# Tuning a minibinder against dihydrodipicolinate reductase

The target is dihydrodipicolinate reductase from Pseudooceanicola antarcticus, or possibly one domain of it. The binding site spans strands and loops, mixing aromatic and aliphatic side chains with polar and charged ones.

Target sequence: MCQTTSSALPTPIATVALAMSLLSTIPAPAGAEDFLPIETRADFLDLVDGAKLTTLGMTLYIRSDGRITGTAYGARLRGEWEWSDAYFCRTLSWGGQNLPLNCHSVTLLSRTLRMTEQEGQGTFVDFFLQN

Starting minibinder, 94 residues: QSKKEKMLEGALDALAKELKKSKDPKDKKVLKEYKKIAKKYKKDPKKLIKELKKLGKKASPKMKRYFRQLIKVIATIFILPSGFPNVDFDEDDQ

Co-folded model of the target and the binder:
């Protein structure tokens, strides 16, 4: 029965639709949905150029000229990056170890930049942006 | 002391400092066990990784991520120069 609040029946259309709407709007779990995708090189650089990125014992700088510099656990980090499709793709060297190319999906929540390996299929690391 | 040993000491110290800063009571107990594991197994990276995986399960969610990162670092230094072990501490696994 479809009804408004002012007629003979309460809004059963709206009540049924409201019940379906309430069921349809049951919130998904918070977390990954709060992170917004960064899909272009330009938007990525707007965030990281000139910023200090930190996580456990590591400091990174991602430069507009395609270089990565930083330190981790008393050793220098160096690398190169490019933006390919919607991904941050980089190689790194650290303490005599060469880490192979890995392309990350990039997402942002506030000042937390989340990089997820293997084009979003792998594990993630959260970097905190500090200016 | 070798370069690899210095890097390991730095990584172990970084996690100890983060555990010490944590206000979650679980992480105080974790810090005590962490110091013992780090001292006992610092010359046996494979066993160190195994014990850190076990201990990381007891840590707060934020520290679980740091345990995962530390395990990746140790593997990179000593074990798997071409890749990282996949470590999952998600609460769904508990």
């Amino acid at each position: 029965m479809c009804q408004t609040t002012s007629s003979a029946l309460p809004t059963p259309i709206a009540t049924v639709a409201l019940a379906m709407s309430l069921l349809s709007t049951i919130p998904a779990p918070a977390g990954a949905e709060d992170f917004l995708p960064i899909e272009t090189r330009a938007d990525f650089l707007d965030l990281v150029d000139g910023a200090k990125l930190t996580t456990l014992g590591m400091t990174l700088y991602i430069r507009s000229d395609g270089r990565i510099t930083g330190t981790a656990y008393g050793a220098r980090l160096r690398g190169e990056w490019e933006w390919s499709d919607a991904y941050f793709c980089r190689t790194l060297s650290w303490g005599g170890q060469n880490l192979p190319l890995n392309c990350h999906s990039v997402t942002l929540l506030s000042r937390t930049l989340r990089m997820t390996e293997q084009e979003g299929q792998g594990t993630f690391v959260d970097f905190f942006l500090q200016n | 002391q070798s370069k690899k040993e210095k890097m390991l000491e730095g990584a172990l110290d970084a996690l100890a400092k983060e555990l010490k800063k944590s206000k979650d009571p679980k992480d105080k107990k974790v810090l005590k066990e962490y110091k013992k594991i780090a001292k006992k197994y610092k010359k046996d990276p494979k066993k160190l990784i195994k014990e850190l995986k076990k201990l990381g399960k007891k840590a707060s969610p934020k520290m679980k991520r740091y345990f995962r990162q530390l395990i990746k670092v140790i593997a990179t230094i000593f074990i798997l120069p071409s890749g990282f072990p996949n470590v999952d501490f998600d609460e769904d696994d508990q």

At the start, the binder's helix 1 lies against target residues L56, Y73, A75, W94 and G95. Helix 4 shares part of that surface and also reaches the target's T55, E117, T123 and F124.

All structures and binding effects here come from computation, with nothing measured. Each candidate is built from the best design so far and compared with it.

## What does K6A do in helix 1?

K6A is predicted to be neutral. Lysine and alanine both only graze target Y73, so the long side chain seems to add little to the interface. The starting design stays.

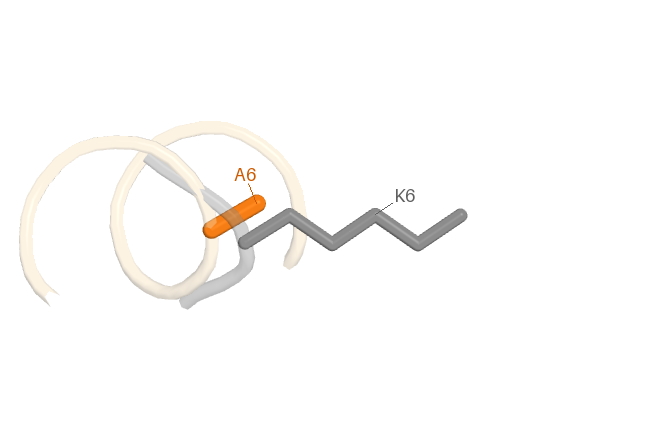
K6A, with the old side chain in gray and the new in orange; target residues, blue in close-ups, are too distant to be drawn here. Throughout, dashed lines are the polar contacts of just the one model drawn; the discussion ignores those that don't recur across predictions.

## How does L70V fare in helix 4?

It ranks about the same and is not kept. Leucine has only marginal contact with target L56, as does the shorter valine.

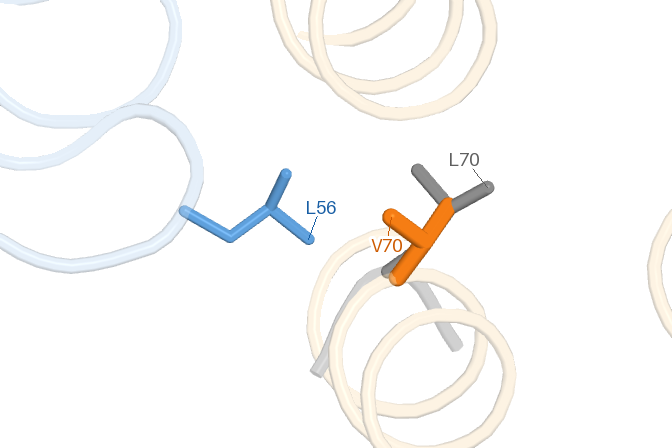
L70V beside target L56.

## What happens with A11I and N86Q?

The pair ranks worse and is dropped. Binder A11, in helix 1, rests against target Y73, while loop residue N86 skims target T123. The candidate cannot be placed reliably on the target. Isoleucine may crowd the tyrosine ring, but the two replacements are not tested separately.

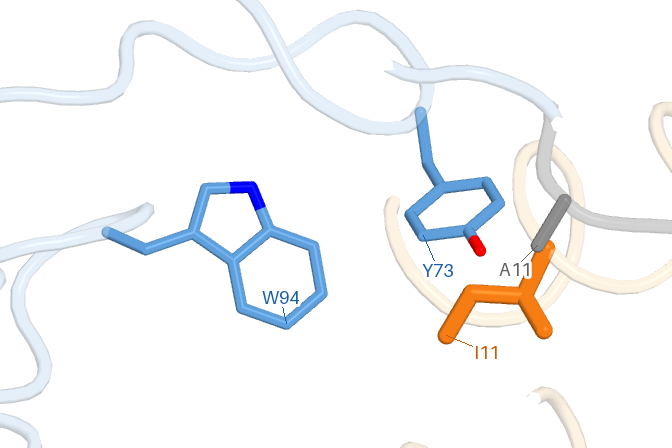
A11I with target Y73 and W94.

## Do K6R and L70E make a difference?

Together they score level with the starting design, which stays. Arginine brushes target Y73 as lysine does, and glutamate brushes target L56 as leucine does. Both positions seem peripheral enough to accept a charge.

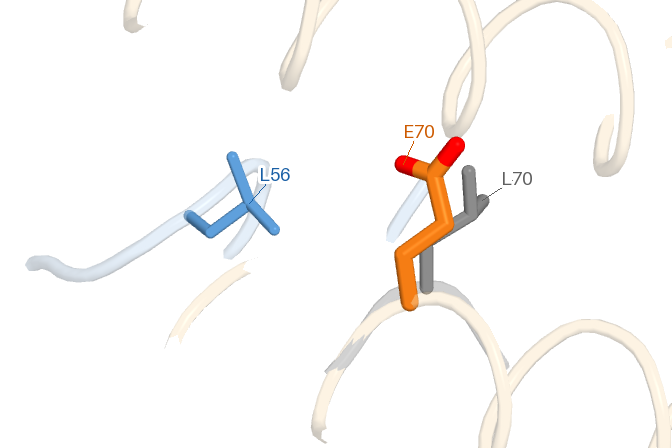
L70E beside target L56.

## What comes of I77L in helix 4?

The ranking is essentially unchanged, and the replacement is set aside. Both isomers press against target W94, suggesting that the indole ring accepts either branching pattern.

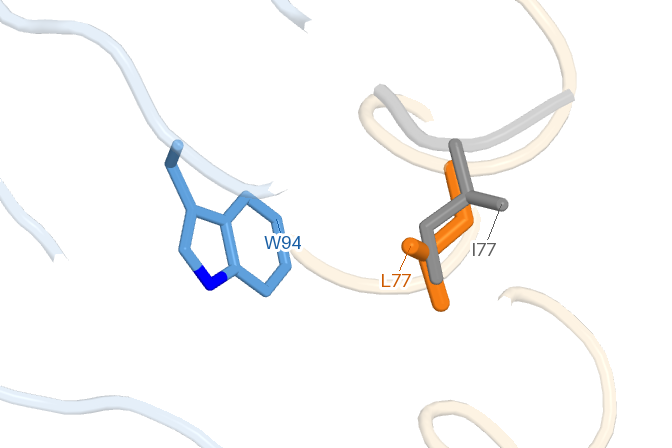
I77L next to target W94.

## How do K3Y and R65E compare?

This candidate scores below the starting design and is discarded. Beforehand, binder K3 lies against target G95 and binder R65 against target F124; afterward, the binding geometry is uncertain. A rigid ring may fit poorly by the target loop, or the charge reversal may be unfavorable, or both.

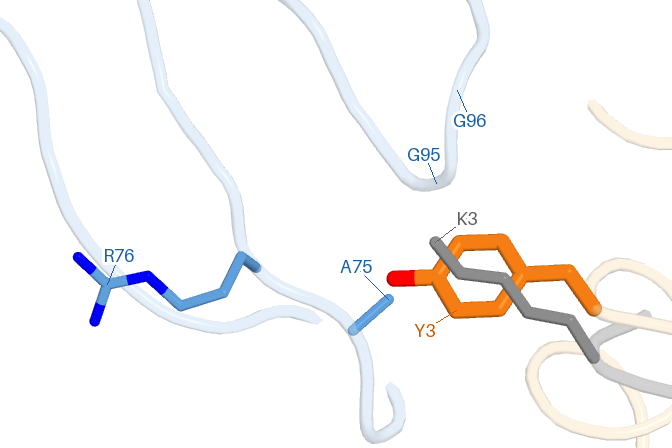
K3Y with target A75, R76, G95 and G96.

## What does P81V do in a binder loop?

P81V is predicted to be neutral and is not adopted. Neither proline nor valine holds a lasting contact with the target, which probably explains the indifference.

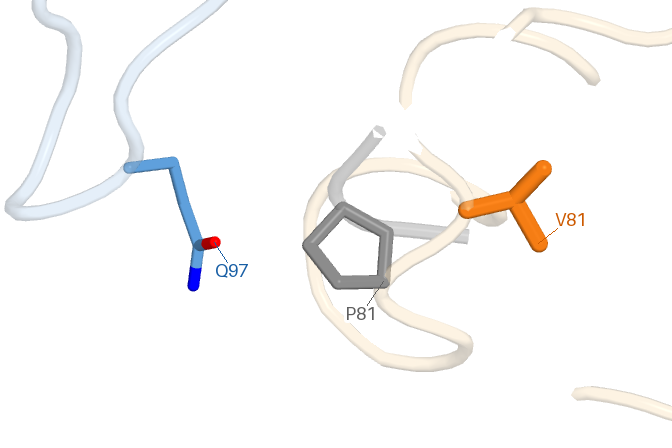
P81V near target Q97.

## Where does I77A rank?

It ranks lower, so isoleucine stays. Binder I77 leans on target W94, and the alanine version has no dependable modelled placement. Since leucine is tolerated, a methyl group is probably too small to cover the ring.

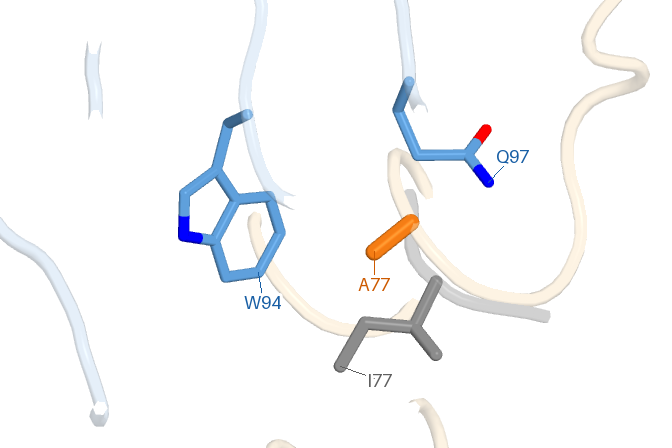
I77A laid onto the earlier design's pose, with target W94 and Q97.

## What is the effect of K3F?

K3F is predicted to be deleterious and is dropped. Lysine sits against target G95, whereas phenylalanine leaves the complex poorly defined. This suggests that an aromatic ring is a poor fit here, and that K3Y may have contributed to its own pair's decline.

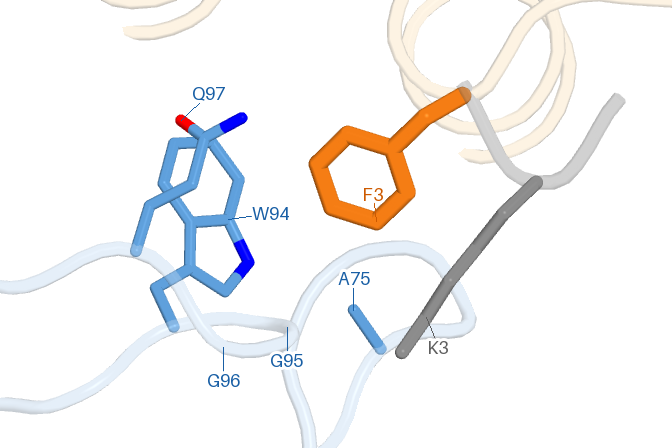
K3F with target A75, W94, G95, G96 and Q97.

## How do A14L and F84A fare?

They rank worse, and neither is kept. Binder A14 nestles against target L56 and Y73, while loop residue F84 hardly reaches target E117. No reliable arrangement emerges for the candidate. Leucine could overfill a tight space, though losing the phenylalanine could also matter.

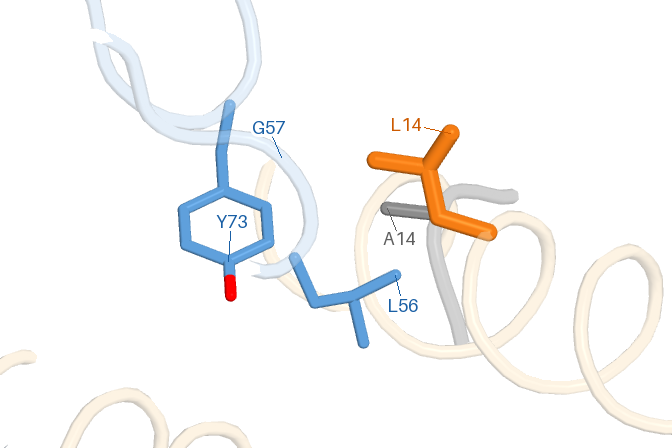
A14L with target L56, G57 and Y73.

## What does V73A do in helix 4?

V73A scores above the starting design and becomes the best design so far. The binder's valine contacts target Y73 and W94, while alanine keeps only the tyrosine contact. The contacts alone do not explain the gain. Perhaps the smaller side chain eases crowding against the rings, and alanine also generally suits a helix better than beta-branched valine.

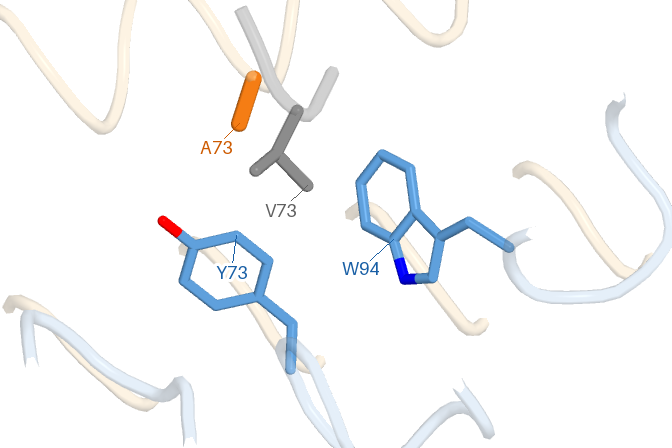
Binder replacement V73A with target Y73 and W94.

## What happens with I77W?

It ranks far worse than the V73A design and is discarded. Isoleucine's packing against target W94 gives way to a complex that cannot be modelled with confidence. Taken with the alanine and leucine results, this points to a space suited to a medium-sized aliphatic side chain.

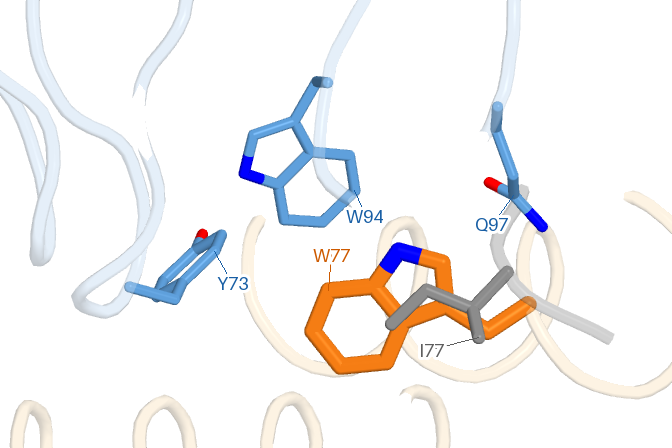
I77W with target Y73, W94 and Q97.

## Does K72T move the ranking?

K72T scores about the same, and lysine stays. Binder K72 forms a salt bridge with target E117 and a hydrogen bond with target T123, while threonine makes no persistent contact. The lysine's interactions may bring little net benefit, since exposed polar groups can pair with water instead.

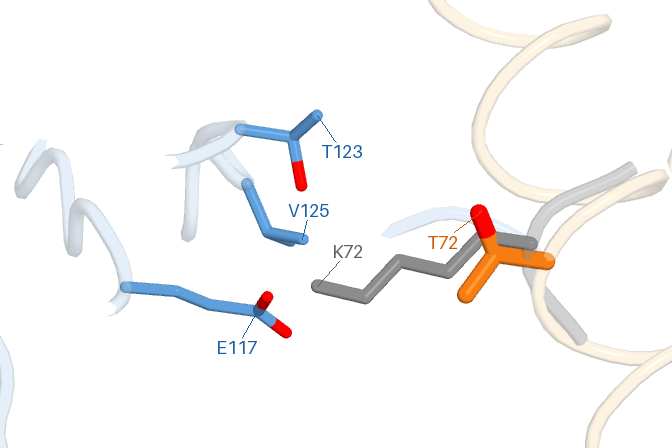
K72T with target E117, T123 and V125.

## How does G10D fare in helix 1?

G10D ranks higher and joins V73A in the best design so far. Glycine scarcely meets target Y73, but aspartate packs against it. Elsewhere, binder R68 gains packing with target T123, and binder Q69 loses its packing with target L56. The benefit may come from the added contacts, or from replacing a flexible glycine within a helix.

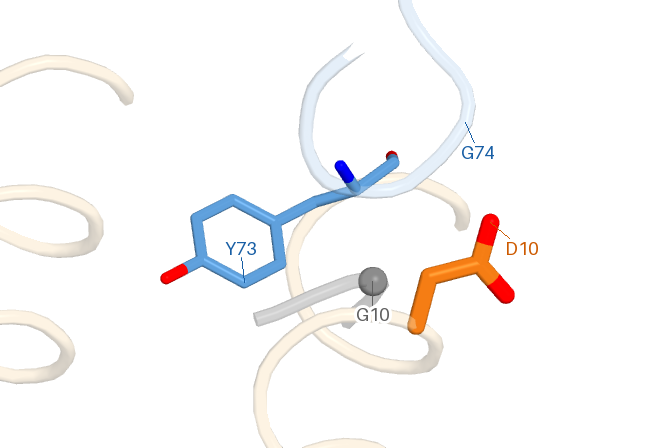
G10D with target Y73 and G74.

## What do E18A and I77L do together?

The pair is predicted to be beneficial, and both are carried forward. Binder E18 lies against target L56, which alanine only grazes. Leucine at binder position 77 keeps the contact with target W94 and adds target G95. Binder A73 now reaches target W94, while binder L15 loses its packing with target L56.

Removing a charge beside a hydrophobic residue may help, as may leucine's fit. I77L alone is neutral in the starting design, but the background has changed, so neither replacement can take sole credit.

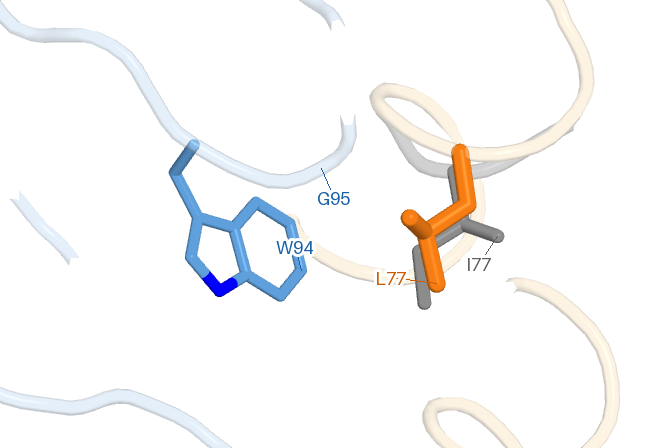
I77L with target W94 and G95.

## Where does R68K rank?

It ranks lower, so arginine stays. Binder R68, in helix 4, rests on target T123 and hydrogen-bonds to the backbone of target F124. Lysine keeps the charge but sustains neither contact, suggesting that arginine's reach and its flat guanidinium group are what count.

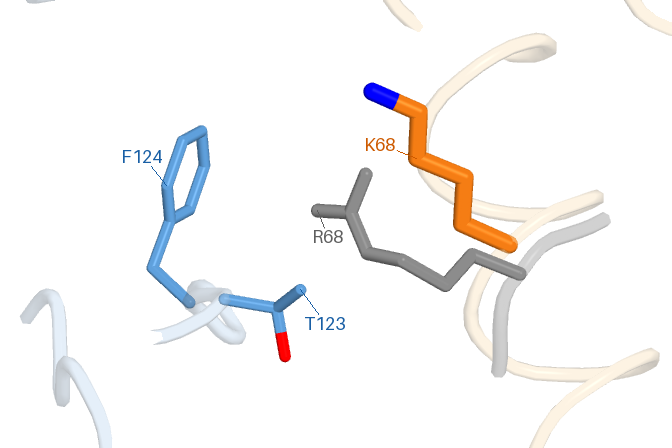
R68K with target T123 and F124.

## What comes of M7Q and P81Q?

This candidate scores far below the best design so far and is dropped. Binder M7 spans target A75, W94 and G95, whereas glutamine retains only A75. In the binder loop, P81Q turns a faint contact with target Q97 into a hydrogen bond. Lost hydrophobic packing is the likelier cause, although M7Q is not tested alone.

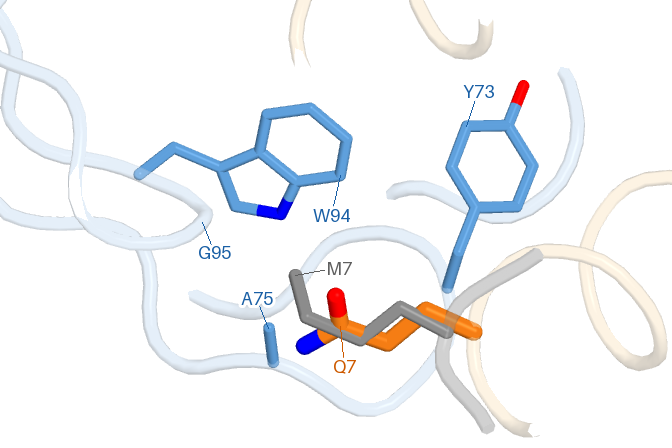
M7Q with target Y73, A75, W94 and G95.

## What is the effect of L70T?

L70T is predicted to be neutral and is not kept. Leucine skims target L56, and threonine skims target L56 and Y73, again suggesting a peripheral position. Binder M7 loses its packing with target W94, at no evident cost here.

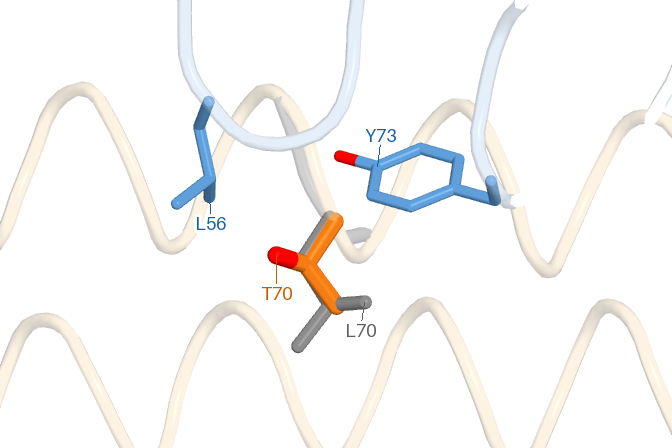
L70T with target L56 and Y73.

## How does A14I compare?

A14I ranks worse, so alanine stays. Isoleucine keeps alanine's contacts with target L56 and Y73 and adds G57, while binder A18 gains packing with target L56. However, binder M7 loses its packing with target G95, and binder D10 with target Y73. The extra bulk plausibly shifts helix 1, which would also fit the candidate containing A14L.

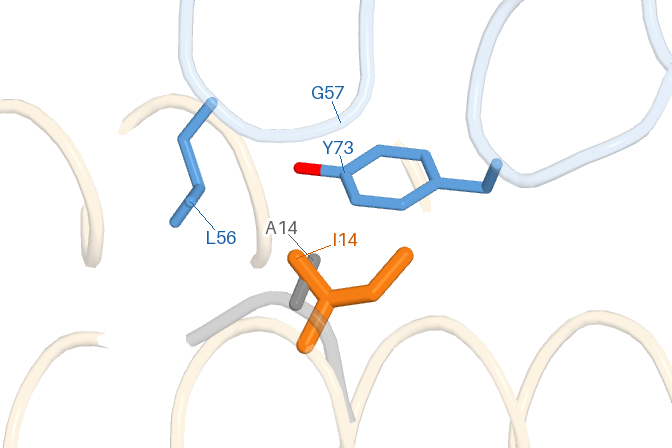
A14I with target L56, G57 and Y73.

## The design with G10D, E18A, V73A and I77L

The overall best design carries these four replacements. It ranks far better than the start, and its interface is predicted with confidence.

Final sequence: QSKKEKMLEDALDALAKALKKSKDPKDKKVLKEYKKIAKKYKKDPKKLIKELKKLGKKASPKMKRYFRQLIKAIATLFILPSGFPNVDFDEDDQ

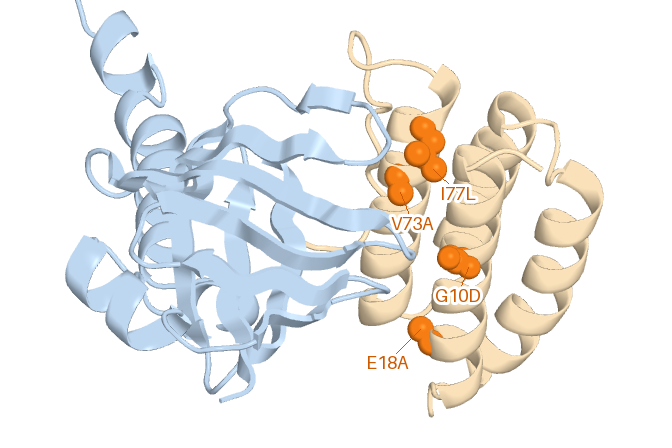
The whole final complex, with the target in pale blue, the binder in pale orange and side chains that differ from the start as orange spheres.

## What this target wants from a binder

The predictions favor close packing around target L56, Y73 and W94. On helix 1, that means a flexible hydrophobic M7, aspartate over glycine at position 10, and small side chains at 14 and probably 11. Alanine at 18 is favored in combination with L77. On helix 4, position 73 prefers alanine to valine, and 77 needs a medium-sized aliphatic residue. Binder Y66 and T76 add packing with target L56 and W94 respectively, though neither is varied.

Among the polar contacts, the predictions favor arginine at binder position 68, reaching the backbone of target F124. Binder R65 lies on that phenylalanine and forms a salt bridge with target D126, despite the like charge of target R114 nearby, and binder Q69 hydrogen-bonds to target T55. The salt bridge from binder K72 appears dispensable, and binder positions 6 and 70 tolerate the replacements tried.

In the binder, the predictions argue against aromatics at 3, bulk at 14, lysine at 68, and alanine or tryptophan at 77. On evidence from pairs alone, they also caution against a polar residue at 7, bulk at 11 and a negative charge at 65.